# Antibody Fv mutations against a DUF1254 domain-containing protein

The target was a DUF1254 domain-containing protein from Novosphingobium arvoryzae.

Target sequence: MNAGLKYALAFALAAGAGHVGTIVAAPFAIMHVVTGKMSQDRTAINRFVFGERVTQNSRNVVRPSPDLAYSSCVYDLSEGPLLVTAPPSPDNGYVSLSVFDARTDNTAVFDSSQFPQGIRFVLAREGQAVAGGDPVVRTSHDTGVILDRRLAPTAERFAAVDKARRMNSCAPL

Starting Fv, numbered sequentially along each chain: VH: QVQLQESGPGLVAPSQSLSITCTVSGFSLTDYAVNWVRQPPGKGLEWLGMIWYDGDTNYNSALKSRLSISKDNSKSQVFLKMNSLHTDDTARYYCARLSPPPKGYWGQGTTVTVSS VL: DIVLTQSPASLSASVGETVTITCRASGNVFTGLAWYQQKQGKSPQLLVYYGRNLADGVPSRFSGSGSGTQYSLKINSLQPDDFGSYYCQHQTYSSATFGGGTKLEIK

All structures and outcomes here came from computation, and no affinity was measured.

## Light-chain p.Tyr50Phe/p.Tyr93Asn

The candidate p.Tyr50Phe/p.Tyr93Asn made the modelled interaction far weaker than in the starting design, the first incumbent. Light-chain Tyr50 in CDR-L2 had rested against target Ser169, and Tyr93 in CDR-L3 against target Pro90, Lys163 and Ala164. No reliable pose emerged, and neither mutation could be singled out.

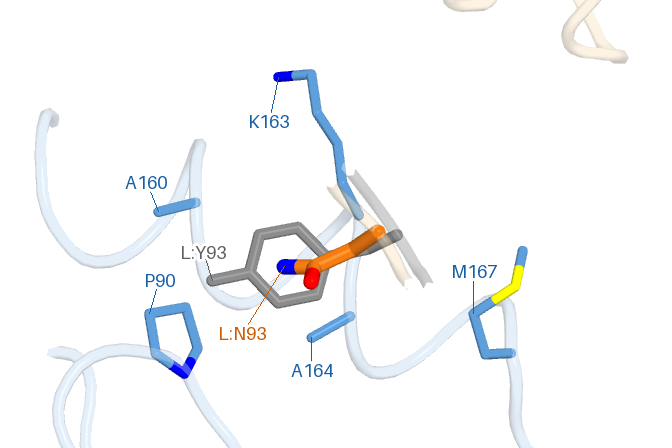
Light-chain p.Tyr93Asn overlaid on the earlier pose, with the old side chain gray, the new one orange, and target residues including Pro90, Lys163 and Ala164 blue. The close-ups each come from a single predicted structure, whose polar contacts are dashed; some don't hold up in repeat predictions, and the text doesn't count them.

## Heavy-chain p.Pro102Arg

With p.Pro102Arg, predicted affinity was essentially unchanged. The CDR-H3 proline had made no consistent contact, and arginine only grazed target Ala171 and Pro172. Light-chain Asn28 lost its hydrogen bond to target Gln117. The incumbent stayed.

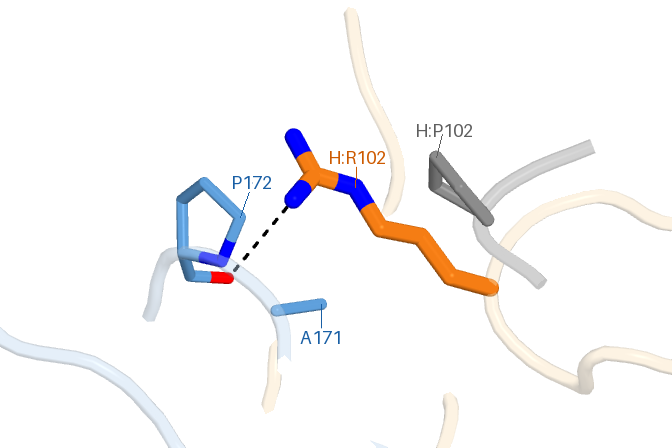
Heavy-chain p.Pro102Arg beside target Ala171 and Pro172.

## Light-chain p.Asn53Asp

The mutation p.Asn53Asp was expected to reduce affinity sharply. This CDR-L2 asparagine had lain at the edge of target Leu83, Pro172 and Leu173, and the candidate could not be placed confidently. Since the two side chains are similar in size, charge beside a nonpolar patch was the likely problem.

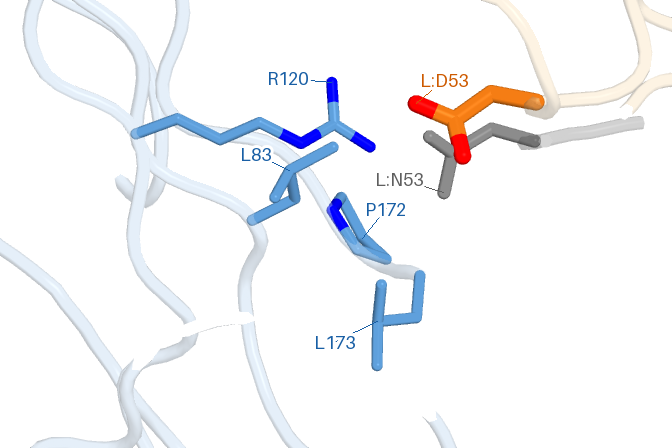
Light-chain p.Asn53Asp near target Leu83, Pro172 and Leu173.

## Heavy-chain p.Tyr53Val / light-chain p.Tyr49Phe

Combining p.Tyr53Val/p.Tyr49Phe greatly weakened the modelled interaction and left the pose uncertain. Heavy-chain Tyr53 in CDR-H2 had hydrogen-bonded to target Asp162 and leaned on Arg166, whereas light-chain framework Tyr49 had only brushed target Pro172. Valine lacks tyrosine's reach and hydroxyl, making it the likelier cause, though it was not tested alone.

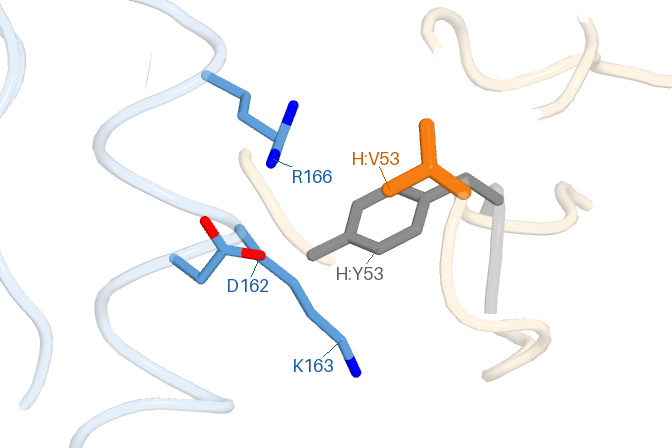
Heavy-chain p.Tyr53Val with target Asp162, Lys163 and Arg166.

## Light-chain p.Thr31Asp/p.Tyr93Lys

Predicted affinity fell steeply with p.Thr31Asp/p.Tyr93Lys, and no dependable pose remained. Light-chain Thr31 in CDR-L1 had made only marginal contact with target Thr85 and Arg120. Lysine at 93 removed the ring from target Pro90, Lys163 and Ala164 and may have repelled Lys163, but the two effects were not separated.

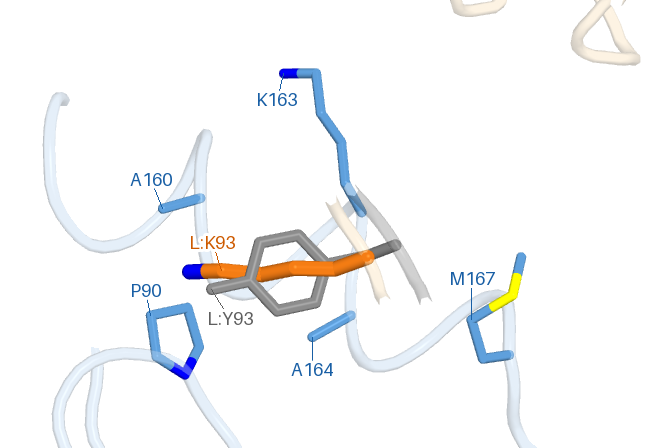
Light-chain p.Tyr93Lys overlaid on the earlier pose near target Pro90, Lys163 and Ala164.

## Heavy-chain p.Pro102Arg / light-chain p.Asn53Val

The pair p.Pro102Arg/p.Asn53Val strengthened the modelled interaction and became the incumbent. Light-chain Val53 packed against target Leu173, which asparagine had only skimmed, while heavy-chain Arg102 scarcely reached target Pro172. Because the arginine alone had been neutral, the gain probably came from matching valine to a hydrophobic patch.

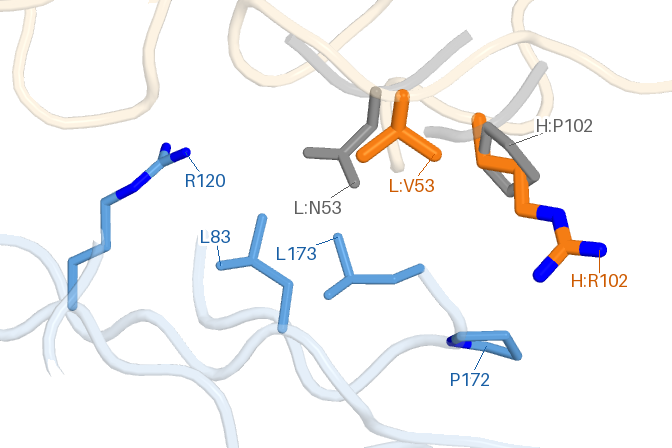
Light-chain p.Asn53Val and heavy-chain p.Pro102Arg, with target Leu83, Pro172 and Leu173.

## Heavy-chain p.Asp56Glu / light-chain p.Val53Thr

The candidate p.Asp56Glu/p.Val53Thr was expected to reduce affinity and was set aside. Heavy-chain Glu56 in CDR-H2 preserved the packing and salt bridge with target Lys163. Light-chain Thr53 lost the packing on target Leu173 and just grazed Leu83 and Pro172, although light-chain Thr31 gained contact with target Pro87. Trading a valine methyl for a hydroxyl was the more plausible cost.

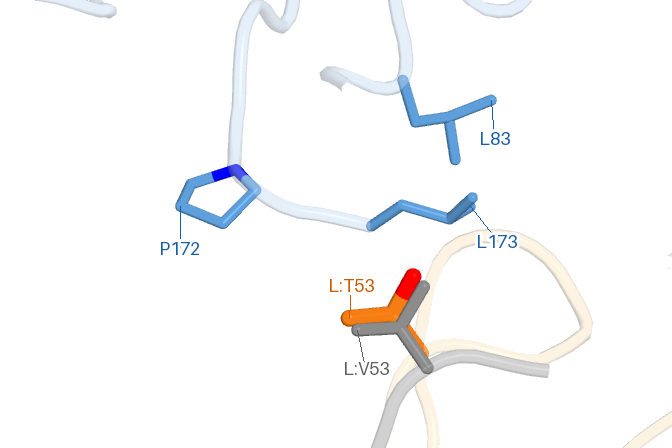
Light-chain p.Val53Thr beside target Leu83, Pro172 and Leu173.

## Light-chain p.Phe30Leu/p.Tyr49Phe

The modelled interaction grew stronger with p.Phe30Leu/p.Tyr49Phe, and both mutations were carried forward. In the incumbent, light-chain Phe30 in CDR-L1 had covered target Thr85 to Pro87 and Gln117 to Arg120. The smaller leucine packed only on Gly118 and Arg120, but its backbone hydrogen-bonded to Arg120. Light-chain Phe49 made no lasting contact, and heavy-chain Arg102 gained a hydrogen bond to the target Pro172 backbone. Leucine may have let the loop settle better, though neither mutation was isolated.

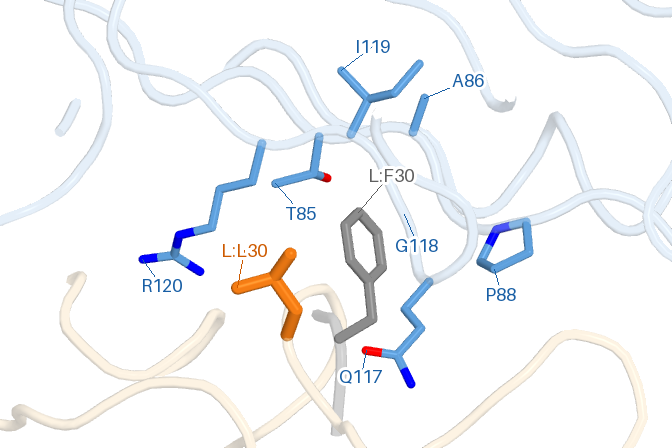
Light-chain p.Phe30Leu with target Thr85, Gly118 and Arg120.

## Heavy-chain p.Trp52Glu

Introducing p.Trp52Glu in CDR-H2 lowered predicted affinity, so the incumbent stood. Glutamate lay against target Lys163, as tryptophan had, without forming a salt bridge. Heavy-chain Ser99 lost contact with target Met167. Light-chain Tyr50 gained a hydrogen bond to the Met167 backbone and ceded target Leu83 to light-chain Val53. A broad ring apparently suited this site better than another acid.

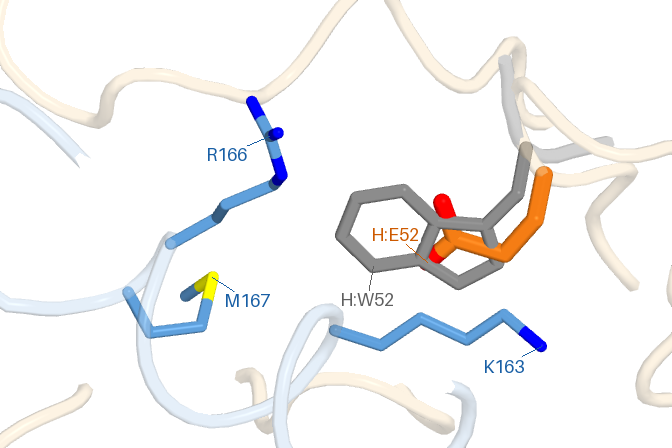
Heavy-chain p.Trp52Glu near target Lys163, Arg166 and Met167.

## Light-chain p.Leu30Phe/p.Thr92Ile

A weaker modelled interaction followed p.Leu30Phe/p.Thr92Ile, which was not kept. Light-chain Phe30 spread over target Pro87 and Gln117 to Ile119, the backbone hydrogen bond to target Arg120 passed to light-chain Thr31, and light-chain Asn28 stopped packing on Gln117. In CDR-L3, Ile92 touched target Met167 as faintly as threonine had. This fitted a preference for leucine at 30 without proving it.

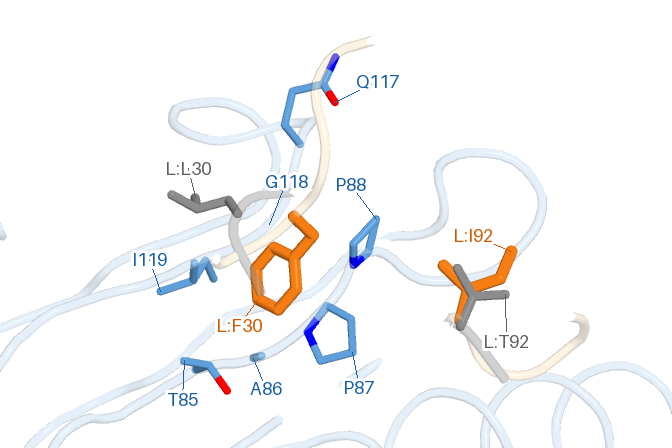
Light-chain p.Leu30Phe and p.Thr92Ile, with target Pro87, Gln117, Gly118 and Ile119.

## Light-chain p.Asn28Asp/p.Tyr93Leu

The candidate p.Asn28Asp/p.Tyr93Leu was expected to reduce affinity greatly and gave no trustworthy pose. Light-chain Asn28 in CDR-L1 had packed against and hydrogen-bonded to target Gln117. Leucine at 93 was hydrophobic but lacked the flat ring that had covered target Pro90, Lys163 and Ala164. Either mutation could have been responsible.

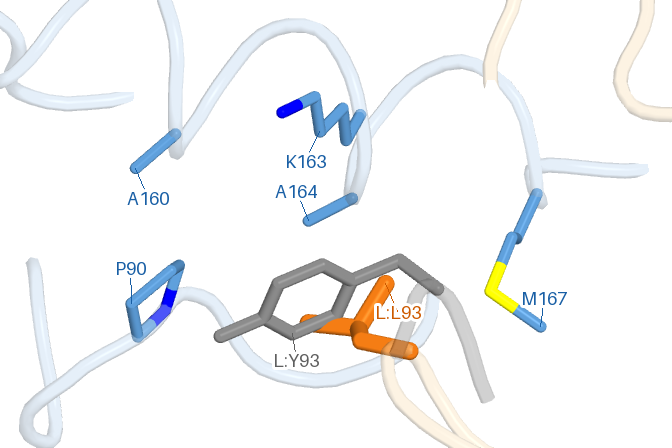
Light-chain p.Tyr93Leu near target Pro90, Lys163 and Ala164.

## Light-chain p.Tyr93Gln

On its own, p.Tyr93Gln made the modelled interaction much weaker. The model found no convincing pose once flexible, polar glutamine replaced the ring against target Pro90, Lys163 and Ala164. This implicated the loss of light-chain Tyr93 in the earlier pairs as well.

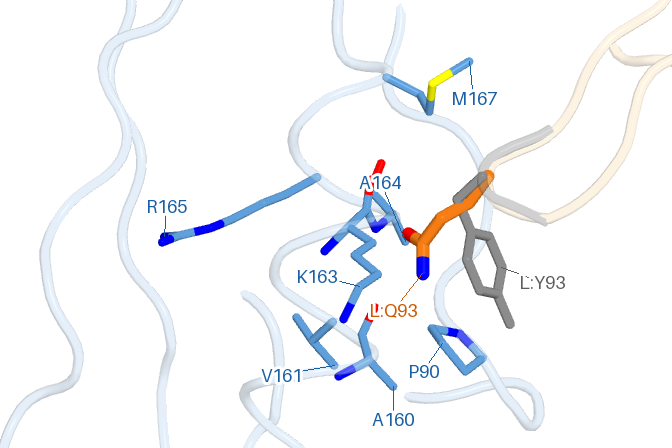
Light-chain p.Tyr93Gln overlaid on the earlier pose near target Pro90, Lys163 and Ala164.

## Light-chain p.Tyr50Glu

The mutation p.Tyr50Glu was expected to enhance affinity and gave a new incumbent. Light-chain Tyr50 had packed on target Leu83 and Ser169 and hydrogen-bonded to Ser169. Glutamate packed on Thr85 and Ser169, hydrogen-bonded to Thr85 and kept the backbone bond to target Arg120, whose charge may also have favored an acid.

Heavy-chain Pro101, light-chain Phe49 and light-chain Arg52 gained packing on target Met167, Ala171 and Leu83, respectively. These gains apparently helped offset the loss of the heavy-chain Arg102 bond to target Pro172 and the light-chain Val53 contact with target Leu173.

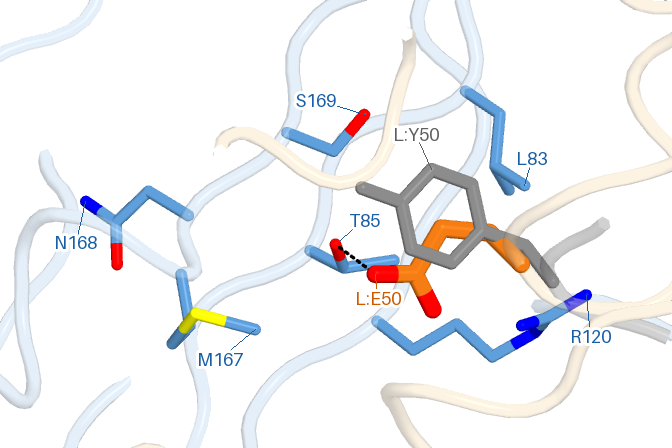
Light-chain p.Tyr50Glu with target Leu83, Thr85, Arg120 and Ser169.

## Heavy-chain p.Arg102Tyr

Substituting p.Arg102Tyr left the modelled interaction about as strong as before, and arginine was retained. It had packed on target Ala171, while tyrosine only brushed target Met167 and Ser169. With proline, arginine and tyrosine all tolerated, this position seemed peripheral.

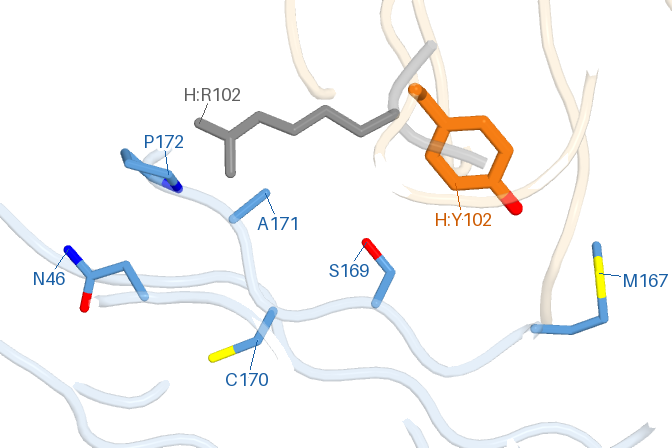
Heavy-chain p.Arg102Tyr near target Met167, Ser169 and Ala171.

## Light-chain p.Tyr93His

Predicted affinity dropped sharply with p.Tyr93His. The Fv adopted a different pose, with light-chain His93 against target Gln56, Ser58 and Pro64 and hydrogen-bonded to the backbones of the latter two. A smaller, more polar ring apparently could not hold the original site at target Pro90, Lys163 and Ala164.

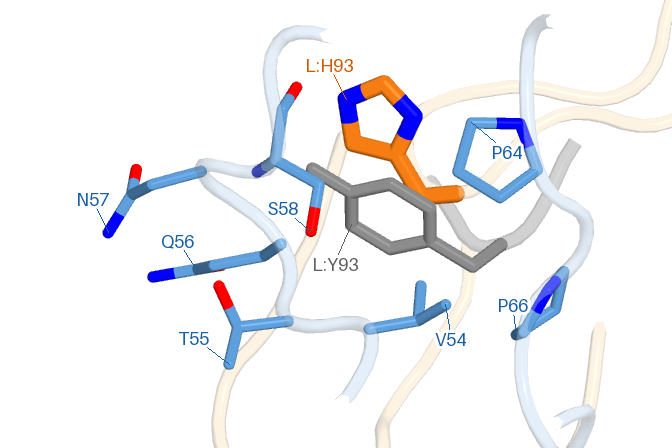
Light-chain p.Tyr93His, with the old binder overlaid on the new pose, near target Gln56, Ser58 and Pro64.

## Light-chain p.Glu50Arg

Reversing the charge through p.Glu50Arg weakened the modelled interaction greatly. Light-chain Arg50 packed on and hydrogen-bonded to target Ser169 but lost the bonds to target Thr85 and Arg120. Heavy-chain Ser99 and Pro101 came off target Met167, and light-chain Thr31 off target Pro87. A long cation near Arg120 may have unsettled the wider interface.

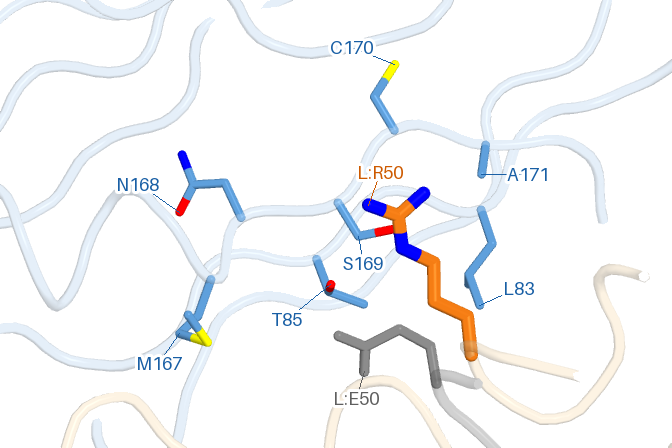
Light-chain p.Glu50Arg with target Thr85, Met167 and Ser169.

## Light-chain p.Glu50Tyr/p.Val53Thr

The candidate p.Glu50Tyr/p.Val53Thr was expected to reduce affinity by a wide margin. Light-chain Tyr50 kept only the packing on target Ser169, and Thr53 merely skimmed the target Leu83 that valine had packed against. Heavy-chain Ser99 and Pro101 lost target Met167, and light-chain Phe49 lost target Ala171. Both mutations probably contributed, given the earlier results at these positions.

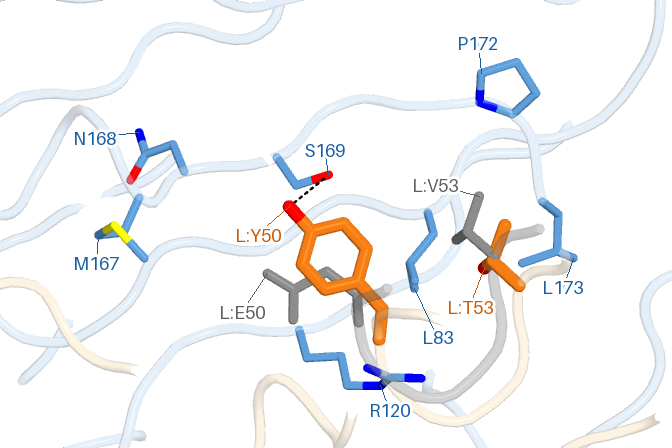
Light-chain p.Glu50Tyr and p.Val53Thr, with target Leu83, Arg120, Ser169 and Leu173.

## The final design and the target's preferences

The best design carried heavy-chain p.Pro102Arg and light-chain p.Phe30Leu/p.Tyr49Phe/p.Tyr50Glu/p.Asn53Val. Its modelled interaction was far stronger than the starting design's, and its interface was predicted with confidence.

Final sequence: VH: QVQLQESGPGLVAPSQSLSITCTVSGFSLTDYAVNWVRQPPGKGLEWLGMIWYDGDTNYNSALKSRLSISKDNSKSQVFLKMNSLHTDDTARYYCARLSPPRKGYWGQGTTVTVSS VL: DIVLTQSPASLSASVGETVTITCRASGNVLTGLAWYQQKQGKSPQLLVFEGRVLADGVPSRFSGSGSGTQYSLKINSLQPDDFGSYYCQHQTYSSATFGGGTKLEIK

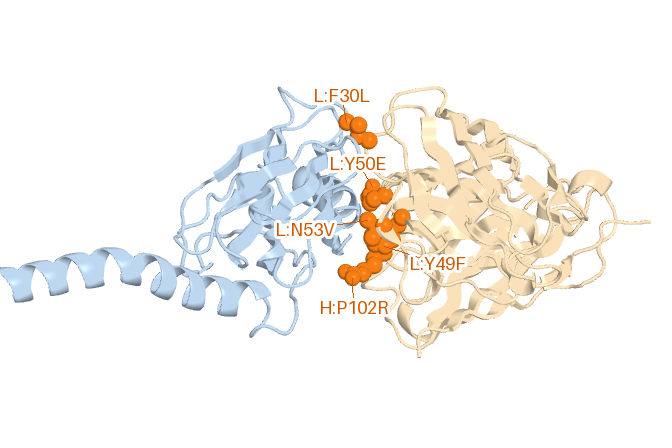
The final complex, with the target pale blue, the binder pale orange and side chains that differ from the start as orange spheres.

The predictions favored aromatic side chains against the target helix around Lys163. Light-chain Tyr93 covered target Pro90, Lys163 and Ala164, and no replacement tried was tolerated. Heavy-chain Trp52 was preferred to glutamate, and heavy-chain Tyr53, bonded to target Asp162, looked worth keeping. Heavy-chain Asp54 and Asp56 supplied salt bridges to Lys163, while heavy-chain Ser99 and Pro101 packed on target Met167.

Along the target's strands, the predictions favored glutamate at light-chain 50 beside Thr85 and Arg120, and a small hydrophobe at light-chain 53 by Leu83 and Leu173. Leucine at light-chain 30 was favored more tentatively. Light-chain Arg52 formed a salt bridge with target Asp134, and heavy-chain 102 was permissive. The main changes to avoid were replacing light-chain Tyr93, placing arginine at light-chain 50, and putting an acid or, probably, another polar group at light-chain 53.